The starting design is a 69-residue minibinder aimed at NDR1/HIN1-like 2 from Prunus.

Target: MRPSLEARYKVTDASLSQFSMGSGNNLEYNLAANISVENPNKYSDYRYEKFIAVPSYGDEDLNEVSLSSFEVAKKNTSALTPLVFKGQKSVSLKGDAASKLKSGSVFEIVLKLKIKVMSRAGKVEIYNEYKEECKLKVPLLNSKEKASEKFESTDCKKYNLISAQVGSTSSGIKVI

Starting binder: DDDDEEEELLRRLERLLEENGLYVEIDDGNLWFDFGGQDDDDDEDDAYRRFMYLLEEFFDMLEEEEDEQ

Predicted complex (target, then binder):
Amino acid sequence: MRPSLEARYKVTDASLSQFSMGSGNNLEYNLAANISVENPNKYSDYRYEKFIAVPSYGDEDLNEVSLSSFEVAKKNTSALTPLVFKGQKSVSLKGDAASKLKSGSVFEIVLKLKIKVMSRAGKVEIYNEYKEECKLKVPLLNSKEKASEKFESTDCKKYNLISAQVGSTSSGIKVI
Amino acid sequence: DDDDEEEELLRRLERLLEENGLYVEIDDGNLWFDFGGQDDDDDEDDAYRRFMYLLEEFFDMLEEEEDEQ
Repeated sequence: MRPSLEARYKVTDASLSQFSMGSGNNLEYNLAANISVENPNKYSDYRYEKFIAVPSYGDEDLNEVSLSSFEVAKKNTSALTPLVFKGQKSVSLKGDAASKLKSGSVFEIVLKLKIKVMSRAGKVEIYNEYKEECKLKVPLLNSKEKASEKFESTDCKKYNLISAQVGSTSSGIKVI
Repeated sequence: DDDDEEEELLRRLERLLEENGLYVEIDDGNLWFDFGGQDDDDDEDDAYRRFMYLLEEFFDMLEEEEDEQ
């Protein structure tokens, strides 16, 4: 059973405008992802102090995107500014990941999120730090785009909890 | 005053968590919980979920006290 205060993360759309091997095992990519954040807490806004996203393909992490702080009001859902992961990386892909890169049009990408969020009970600040993982099937758009690809909205899943901290807003709070 | 109220809230939350078996570490006046385990994920999920349920109970208690005033 999921706790009622637990924030929920959903990738509502994602697409690749580039996803191919260049020379020298150099993966070239351009991924866009839309994420929504639901704050089910009726007592507190959620303030995000850290929101870092890293897409991964075939166990190879691509580039990291970090968002500035933002808030999601109590009992509300916010659509984040679309995230764009663009670049190239030297990779060592094996098995199905390598094969599908040559001929595929839909790719399995794991979007990893590293999150630190604050809620407030009176003057007490409560920080939770954890990771989420979103297992995506992302279409490549540069072929016959009307034909086949449709991204299905995907819930992310809490993957690893690092810590919680409860304390005051004053200085001296240090932490993870 | 405000500092006393905050400290009282922290002590109340600490007591609630400890009575329910959540170990608390104090650092510079803050309560600390390390839920992170490396590879043993079943117990970690249970502790985190218990923390979040207890935290909701704590929010509920505070709201009820405000309504009674």

All structures and binding effects here are computed predictions, not measurements.

The binder's second strand pairs with a target strand, with Leu31 and Phe33 making backbone hydrogen bonds to target Val166 and Ala164. Helix 1 lies against target Lys123, Val124 and Val166, while helix 2 covers target Pro3, Leu5, Tyr43, Ala121 and Ile126. Each step alters the best binder so far, called the parent. Changed residues are always the binder's, and the residues they contact are the target's.

Q: In helix 1, Leu10 touches target Val124 and Val166; in helix 2, Phe58 touches Ala121. Is p.Leu10Ile + p.Phe58Trp a stronger binder?

A: Yes, it is predicted to be stronger, and becomes the parent. Ile10 meets Val124 and Gly167, while Trp58 keeps Ala121 and adds Val124 and Ile126. The larger ring may cover this hydrophobic patch better, though neither change is tested alone.

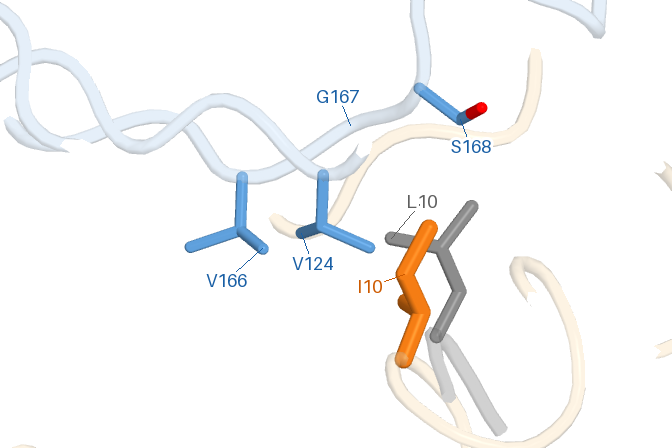
Here p.Leu10Ile appears with the old side chain gray, the new one orange, and target Val124, Val166 and Gly167 blue. In every panel, a dashed line is a polar contact in that particular model; only those that persist from model to model count as bonds in the text.

Q: Leu31 pairs with target Val166. In helix 2, Tyr48 touches target Glu6, Lys158 and Leu161, and Glu56 hydrogen-bonds to Ser4. Does p.Leu31Met + p.Tyr48Gln + p.Glu56Arg weaken binding?

A: Yes, predicted binding falls sharply. No reliable pose emerges to show which change is responsible.

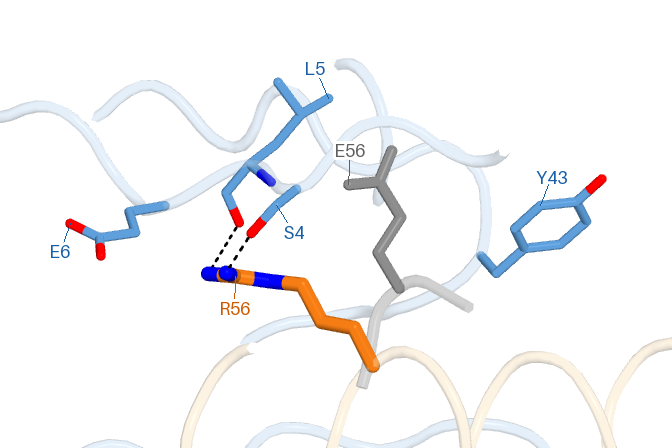
The p.Glu56Arg change near target Ser4 and Leu5.

Q: Binder Glu6, in helix 1, hydrogen-bonds to target Ser168 and Ser170; loop residue Phe35 lies along Leu161 through Ala164. True or false: p.Glu6Tyr + p.Phe35Gln binds less tightly than the parent.

A: True, far less tightly in the model, with no dependable placement. Losing both a polar anchor and an aromatic contact could explain it.

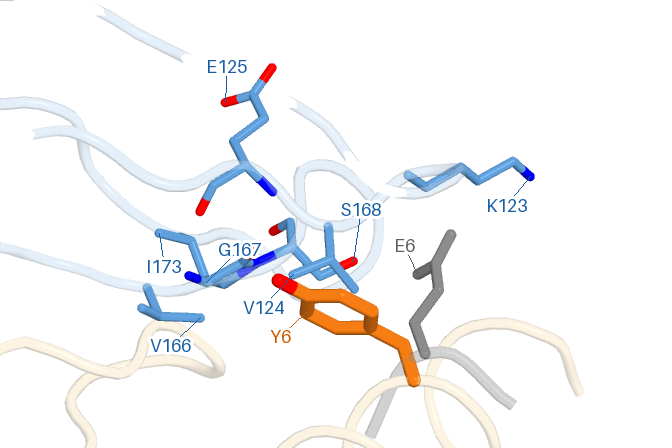
The p.Glu6Tyr change overlaid on the parent's pose, near target Lys123 and Ser168.

Q: Leu31 rests on target Val166, loop residue Gln38 grazes Asn160 and Leu161, and Arg49 in helix 2 forms a salt bridge with target Glu6. Does p.Leu31Tyr + p.Gln38Met + p.Arg49Pro improve binding?

A: No, it is a large predicted regression, and the pose is uncertain. Proline lacks a backbone amide hydrogen and may disrupt the helix.

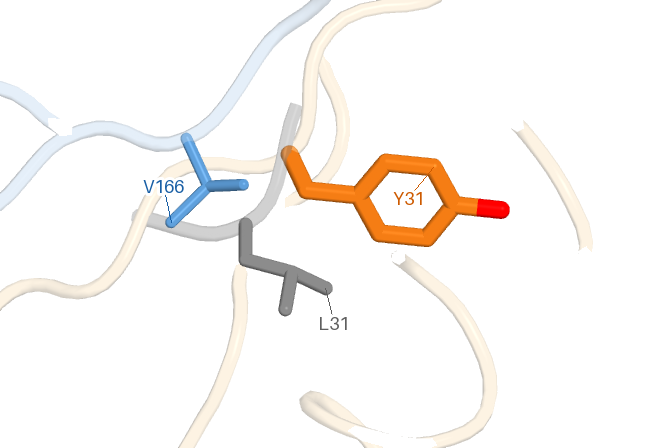
The p.Leu31Tyr change beside target Val166.

Q: Asp34 in strand 2 brushes target Ile162, Gln38 brushes Asn160 and Leu161, and Met52 in helix 2 sits against Pro3 and Leu5. Is p.Asp34Met + p.Gln38His + p.Met52Trp beneficial, detrimental or neutral?

A: Strongly detrimental, by prediction. Tryptophan may be too bulky at 52, but without a trustworthy pose that remains a guess.

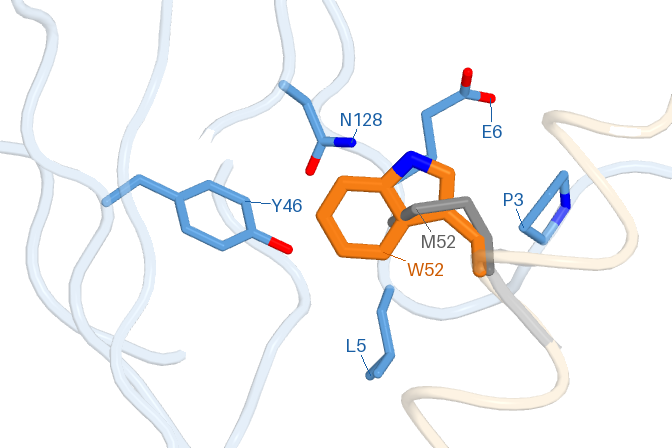
The p.Met52Trp change near target Pro3 and Leu5.

Q: Asp3 in helix 1 grazes target Ser170, and Tyr48 touches target Glu6, Lys158 and Leu161. Is p.Asp3Glu + p.Tyr48Trp a stronger binder?

A: No, it is expected to bind about as well, so the parent stays. Glu3 has no stable partner, and Trp48 keeps Lys158 and Leu161. Arg49 loses its salt bridge, perhaps offset by new contacts with target Tyr43 and Ser44.

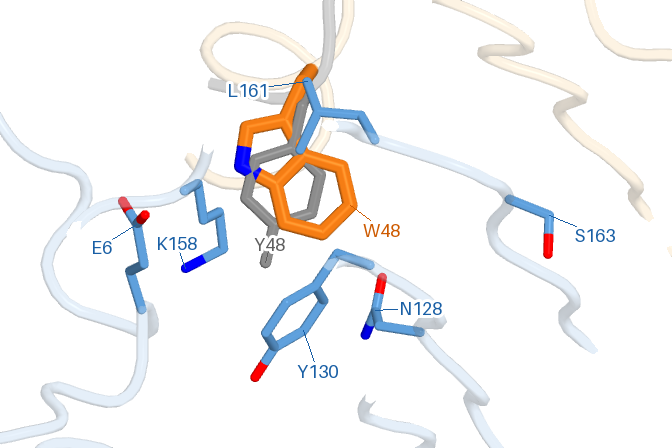
The p.Tyr48Trp change among target Glu6, Lys158 and Leu161.

Q: Tyr48 lies against target Glu6, Lys158 and Leu161; a helical turn away, Phe51 touches Ala164. Does p.Tyr48Lys + p.Phe51Tyr weaken binding?

A: Yes, greatly in the model, which finds no convincing pose. Lysine removes a ring and may be repelled by target Lys158.

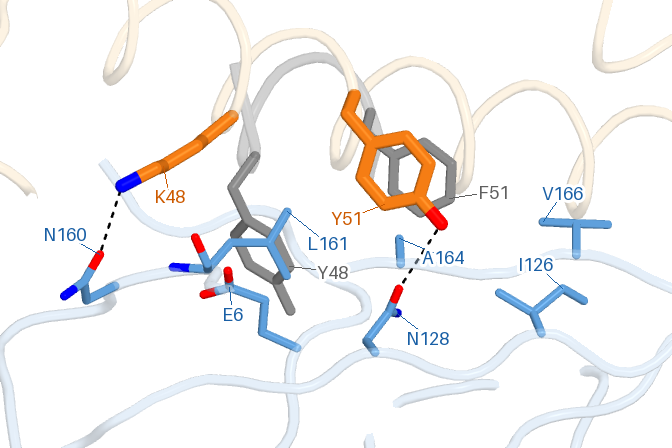
The p.Tyr48Lys + p.Phe51Tyr pair near target Asn128, Leu161 and Ala164.

Q: Met52 and Glu56 both touch target Leu5, and also reach Pro3 and Ser4 respectively. True or false: p.Met52Pro + p.Glu56Leu binds less tightly than the parent.

A: True; computed binding is much weaker and the pose unresolved. Proline probably distorts helix 2, and leucine's side chain cannot hydrogen-bond to Ser4.

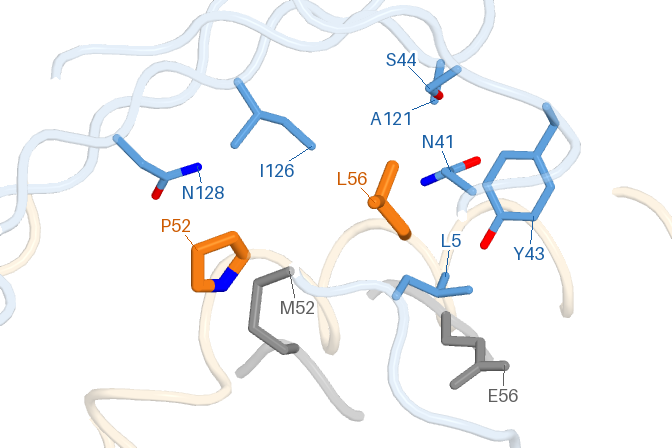
The p.Met52Pro + p.Glu56Leu pair near target Leu5 and Tyr43.

Q: Leu31 pairs with target Val166, Arg49 bridges to target Glu6, and Glu56 bonds to Ser4. Is p.Leu31Pro + p.Arg49Pro + p.Glu56Val an improvement?

A: No, a severe predicted regression, with no clear placement. Prolines in both strand and helix may undermine the binder's fold.

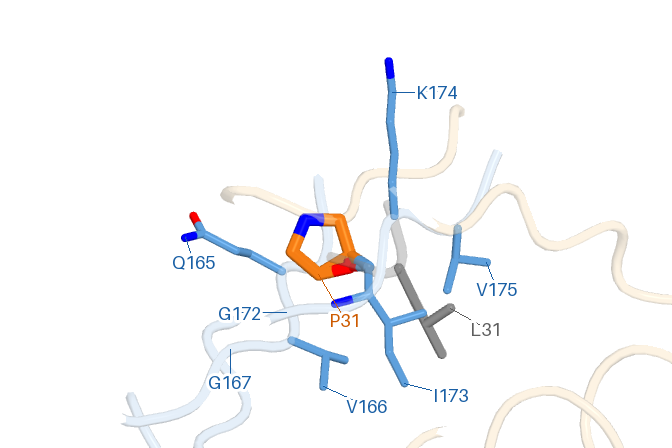
The p.Leu31Pro change beside target Gln165 and Val166.

Q: Loop residue Asp41 forms a salt bridge with target Lys157, and Leu55 in helix 2 nestles against Leu5 and Ile126. Which label fits p.Asp41Ser + p.Leu55Glu: beneficial, detrimental or neutral?

A: Detrimental, with a large predicted loss and no reliable pose. Burying a charge among hydrophobic residues is probably costly, as may be giving up the salt bridge.

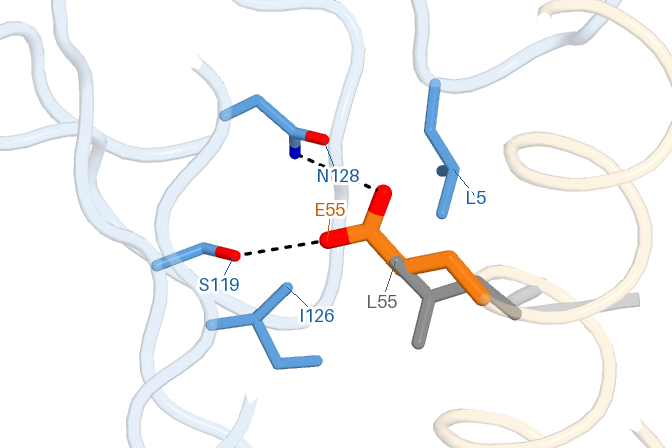
The p.Leu55Glu change near target Leu5 and Ile126.

Q: Phe35 lines target Leu161 through Ala164, loop residue Asp39 skims Tyr159 and Asn160, and Phe51 touches Ala164. Is p.Phe35Gln + p.Asp39Ser + p.Phe51Leu a stronger binder?

A: No, it is modelled as far weaker and cannot be placed with confidence. Removing both rings around target Ala164 may hollow out the interface.

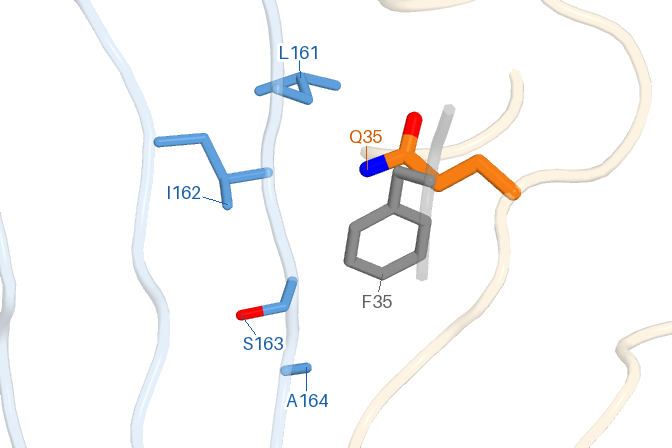
The p.Phe35Gln change overlaid on the parent's pose, along target Leu161 through Ala164.

Q: Phe35 covers that same stretch, while Phe59 in helix 2 touches target Leu5, Tyr43, Arg120 and Ala121. Does p.Phe35Asn + p.Phe59Met weaken binding?

A: Yes, it is predicted to. Asn35 retains only Ile162, and Met59 trades Tyr43 and Arg120 for Ile126. Both sites seem better filled by a broad ring.

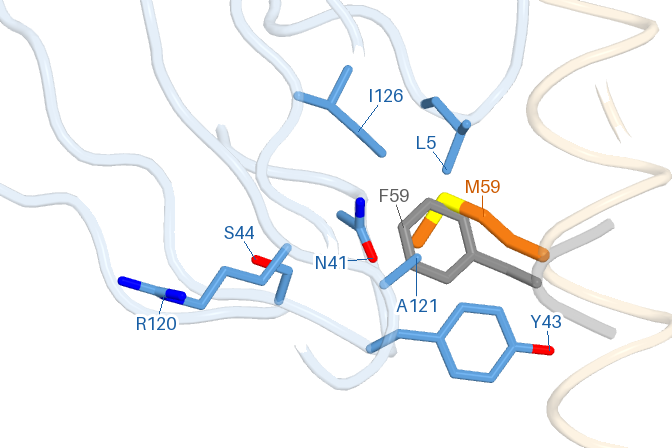
The p.Phe59Met change among target Leu5, Tyr43, Ala121 and Ile126.

Q: Asp3 just reaches target Ser170, and Leu31 rests on Val166. True or false: p.Asp3Glu + p.Leu31Gln binds less tightly than the parent.

A: True, by a wide predicted margin, and the pose is uncertain. Since Glu3 appears in the earlier neutral step, suspicion falls on polar Gln31 facing a hydrophobic valine.

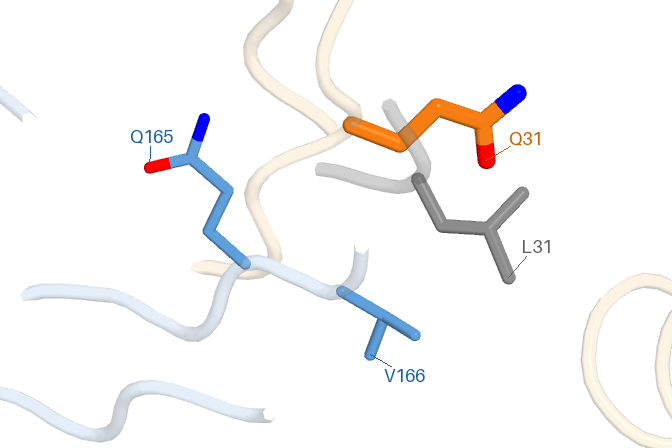
The p.Leu31Gln change overlaid on the parent's pose, beside target Gln165 and Val166.

Q: Binder Glu6 bonds to target Ser168 and Ser170, Leu31 pairs with Val166, and Arg49 meets target Pro3 and Glu6. Does p.Glu6Asp + p.Leu31Val + p.Arg49His improve binding?

A: No, the computed result is a steep regression without a credible pose. These shorter side chains may fail to reach their partners.

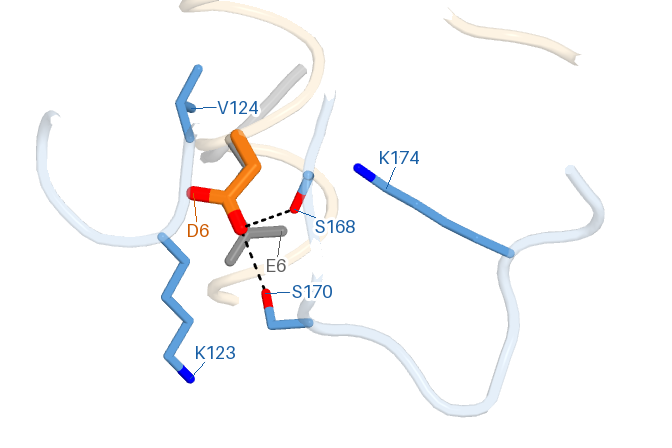
The p.Glu6Asp change near target Lys123, Ser168 and Ser170.

Q: Asp45 in helix 2 lightly contacts target Leu161, and Met52 touches Pro3 and Leu5. Choose a label for p.Asp45Phe + p.Met52Leu: beneficial, detrimental or neutral.

A: Beneficial, with a large predicted gain, making this the new parent. Phe45 lies against Tyr159 and Leu161, and Leu52 against target Pro3 and Glu6. In the binder's loop, Asp39 gains a hydrogen bond to Asn160, and Asp40 a backbone one to Tyr159. The ring plausibly buries hydrophobic surface and settles the loop, although Leu52 may also contribute.

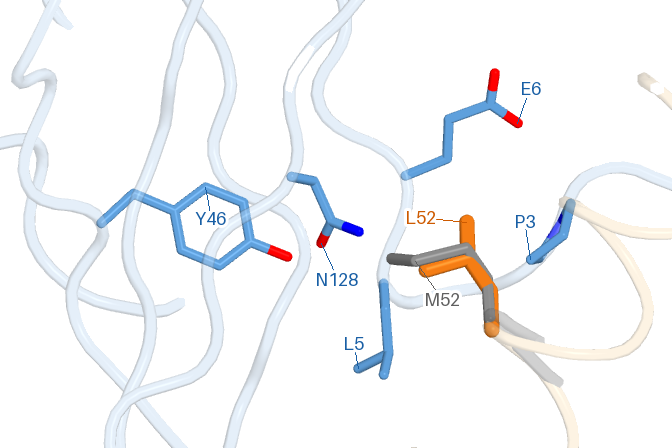
The p.Met52Leu change near target Pro3, Leu5 and Glu6.

Q: Binder Glu6 contacts target Lys123, Val124, Ser168 and Ser170; Phe51 touches Ala164; and Phe59 spans Leu5, Tyr43, Ser44, Arg120 and Ala121. Is p.Glu6Arg + p.Phe51Ile + p.Phe59Met a stronger binder?

A: No, it is predicted to be much weaker. Arg6 touches only Ser168, without hydrogen bonds, Ile51 makes no lasting contact, and Met59 loses Ser44 and Arg120. These losses probably add up.

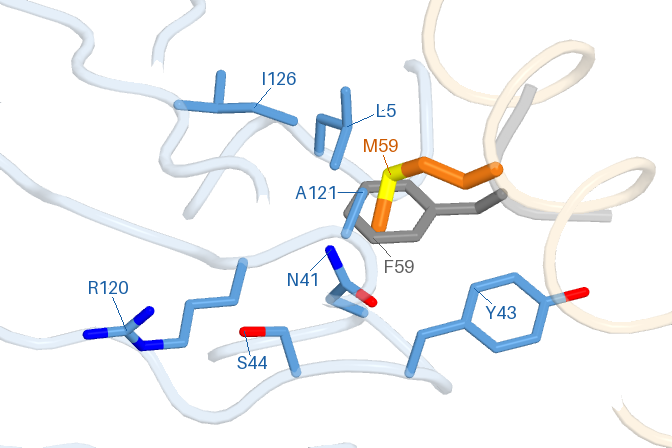
The p.Phe59Met change beside target Leu5, Tyr43 and Ala121.

Q: Asp39 touches target Tyr159 and hydrogen-bonds to Asn160, while Asp60 in helix 2 hydrogen-bonds to Tyr43. Does p.Asp39Leu + p.Asp60Glu weaken binding?

A: Yes, modelled binding drops steeply. Leu39 shifts to Leu161, Glu60 touches Tyr43 without the bond, and Phe35 loses Ser163 and Ala164. The short aspartates may provide hydrogen-bond geometry that their replacements cannot.

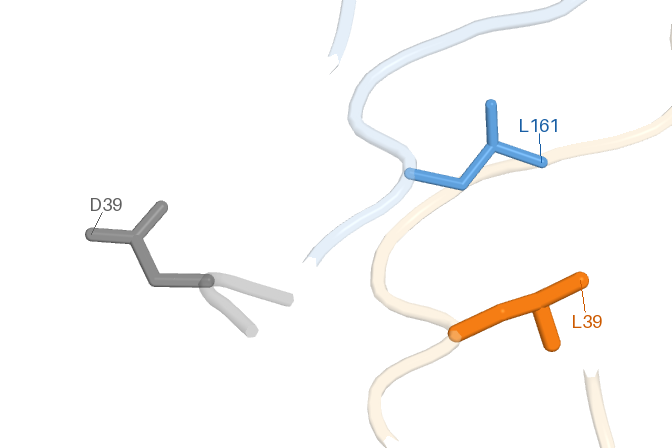
The p.Asp39Leu change near target Leu161, with the parent overlaid on the new pose.

Q: Phe33 pairs with target Ala164, Tyr48 touches Lys158 and Leu161, and Phe51 also touches Ala164. True or false: p.Phe33Val + p.Tyr48Trp + p.Phe51Tyr binds less tightly than the parent.

A: False; it is predicted to bind more tightly, and is kept. Val33 preserves the strand pairing, though Phe35 loses Ile162 and Ser163. Trp48 adds Asn128, Tyr130 and a hydrogen bond to target Glu6, while Tyr51 hydrogen-bonds to Asn128. Earlier, Trp48 appears in a neutral step and Tyr51 in a much weaker variant, so context probably matters. Perhaps the smaller Val33 gives these rings room.

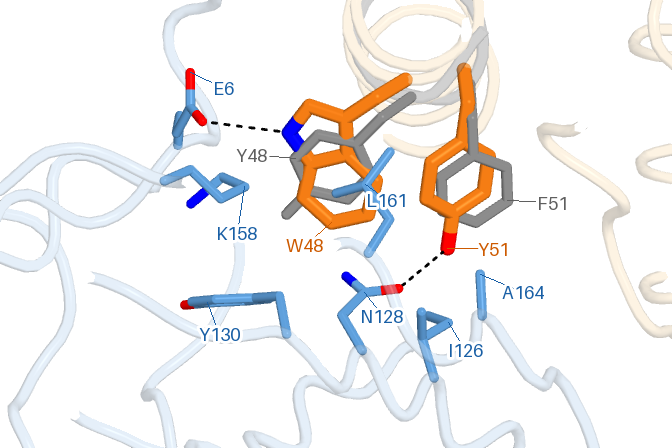
The p.Tyr48Trp + p.Phe51Tyr pair among target Glu6, Asn128, Tyr130 and Ala164.

That design is the best overall, with far better predicted binding than the start. It carries p.Leu10Ile + p.Phe33Val + p.Asp45Phe + p.Tyr48Trp + p.Phe51Tyr + p.Met52Leu + p.Phe58Trp.

Final binder: DDDDEEEELIRRLERLLEENGLYVEIDDGNLWVDFGGQDDDDDEFDAWRRYLYLLEEWFDMLEEEEDEQ

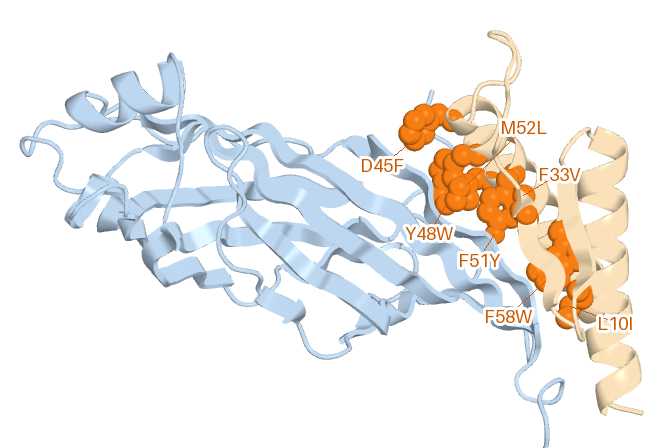
The final complex, with the target pale blue, the binder pale orange, and side chains that differ from the start as orange spheres.

The predictions favor a binder that pairs with target Ala164 and Val166 through positions 33 and 31, with leucine at 31. Around that strand they favor aromatics: Phe35 and Phe45 by target Leu161, hydrogen-bonding Trp48 and Tyr51 by target Asn128 (alongside binder Val33), and Trp58 and Phe59 over target Ala121 and Ile126. Aliphatic side chains suit binder positions 10, 52 and 55, and the original acidic ones suit 6, 39, 56 and 60.

They argue against prolines in strand 2 or helix 2, polar replacements at 31 or 35, charge at 48 or 55, and losing the rings at 51 or 59. Because every step combines changes, each of these preferences is an inference.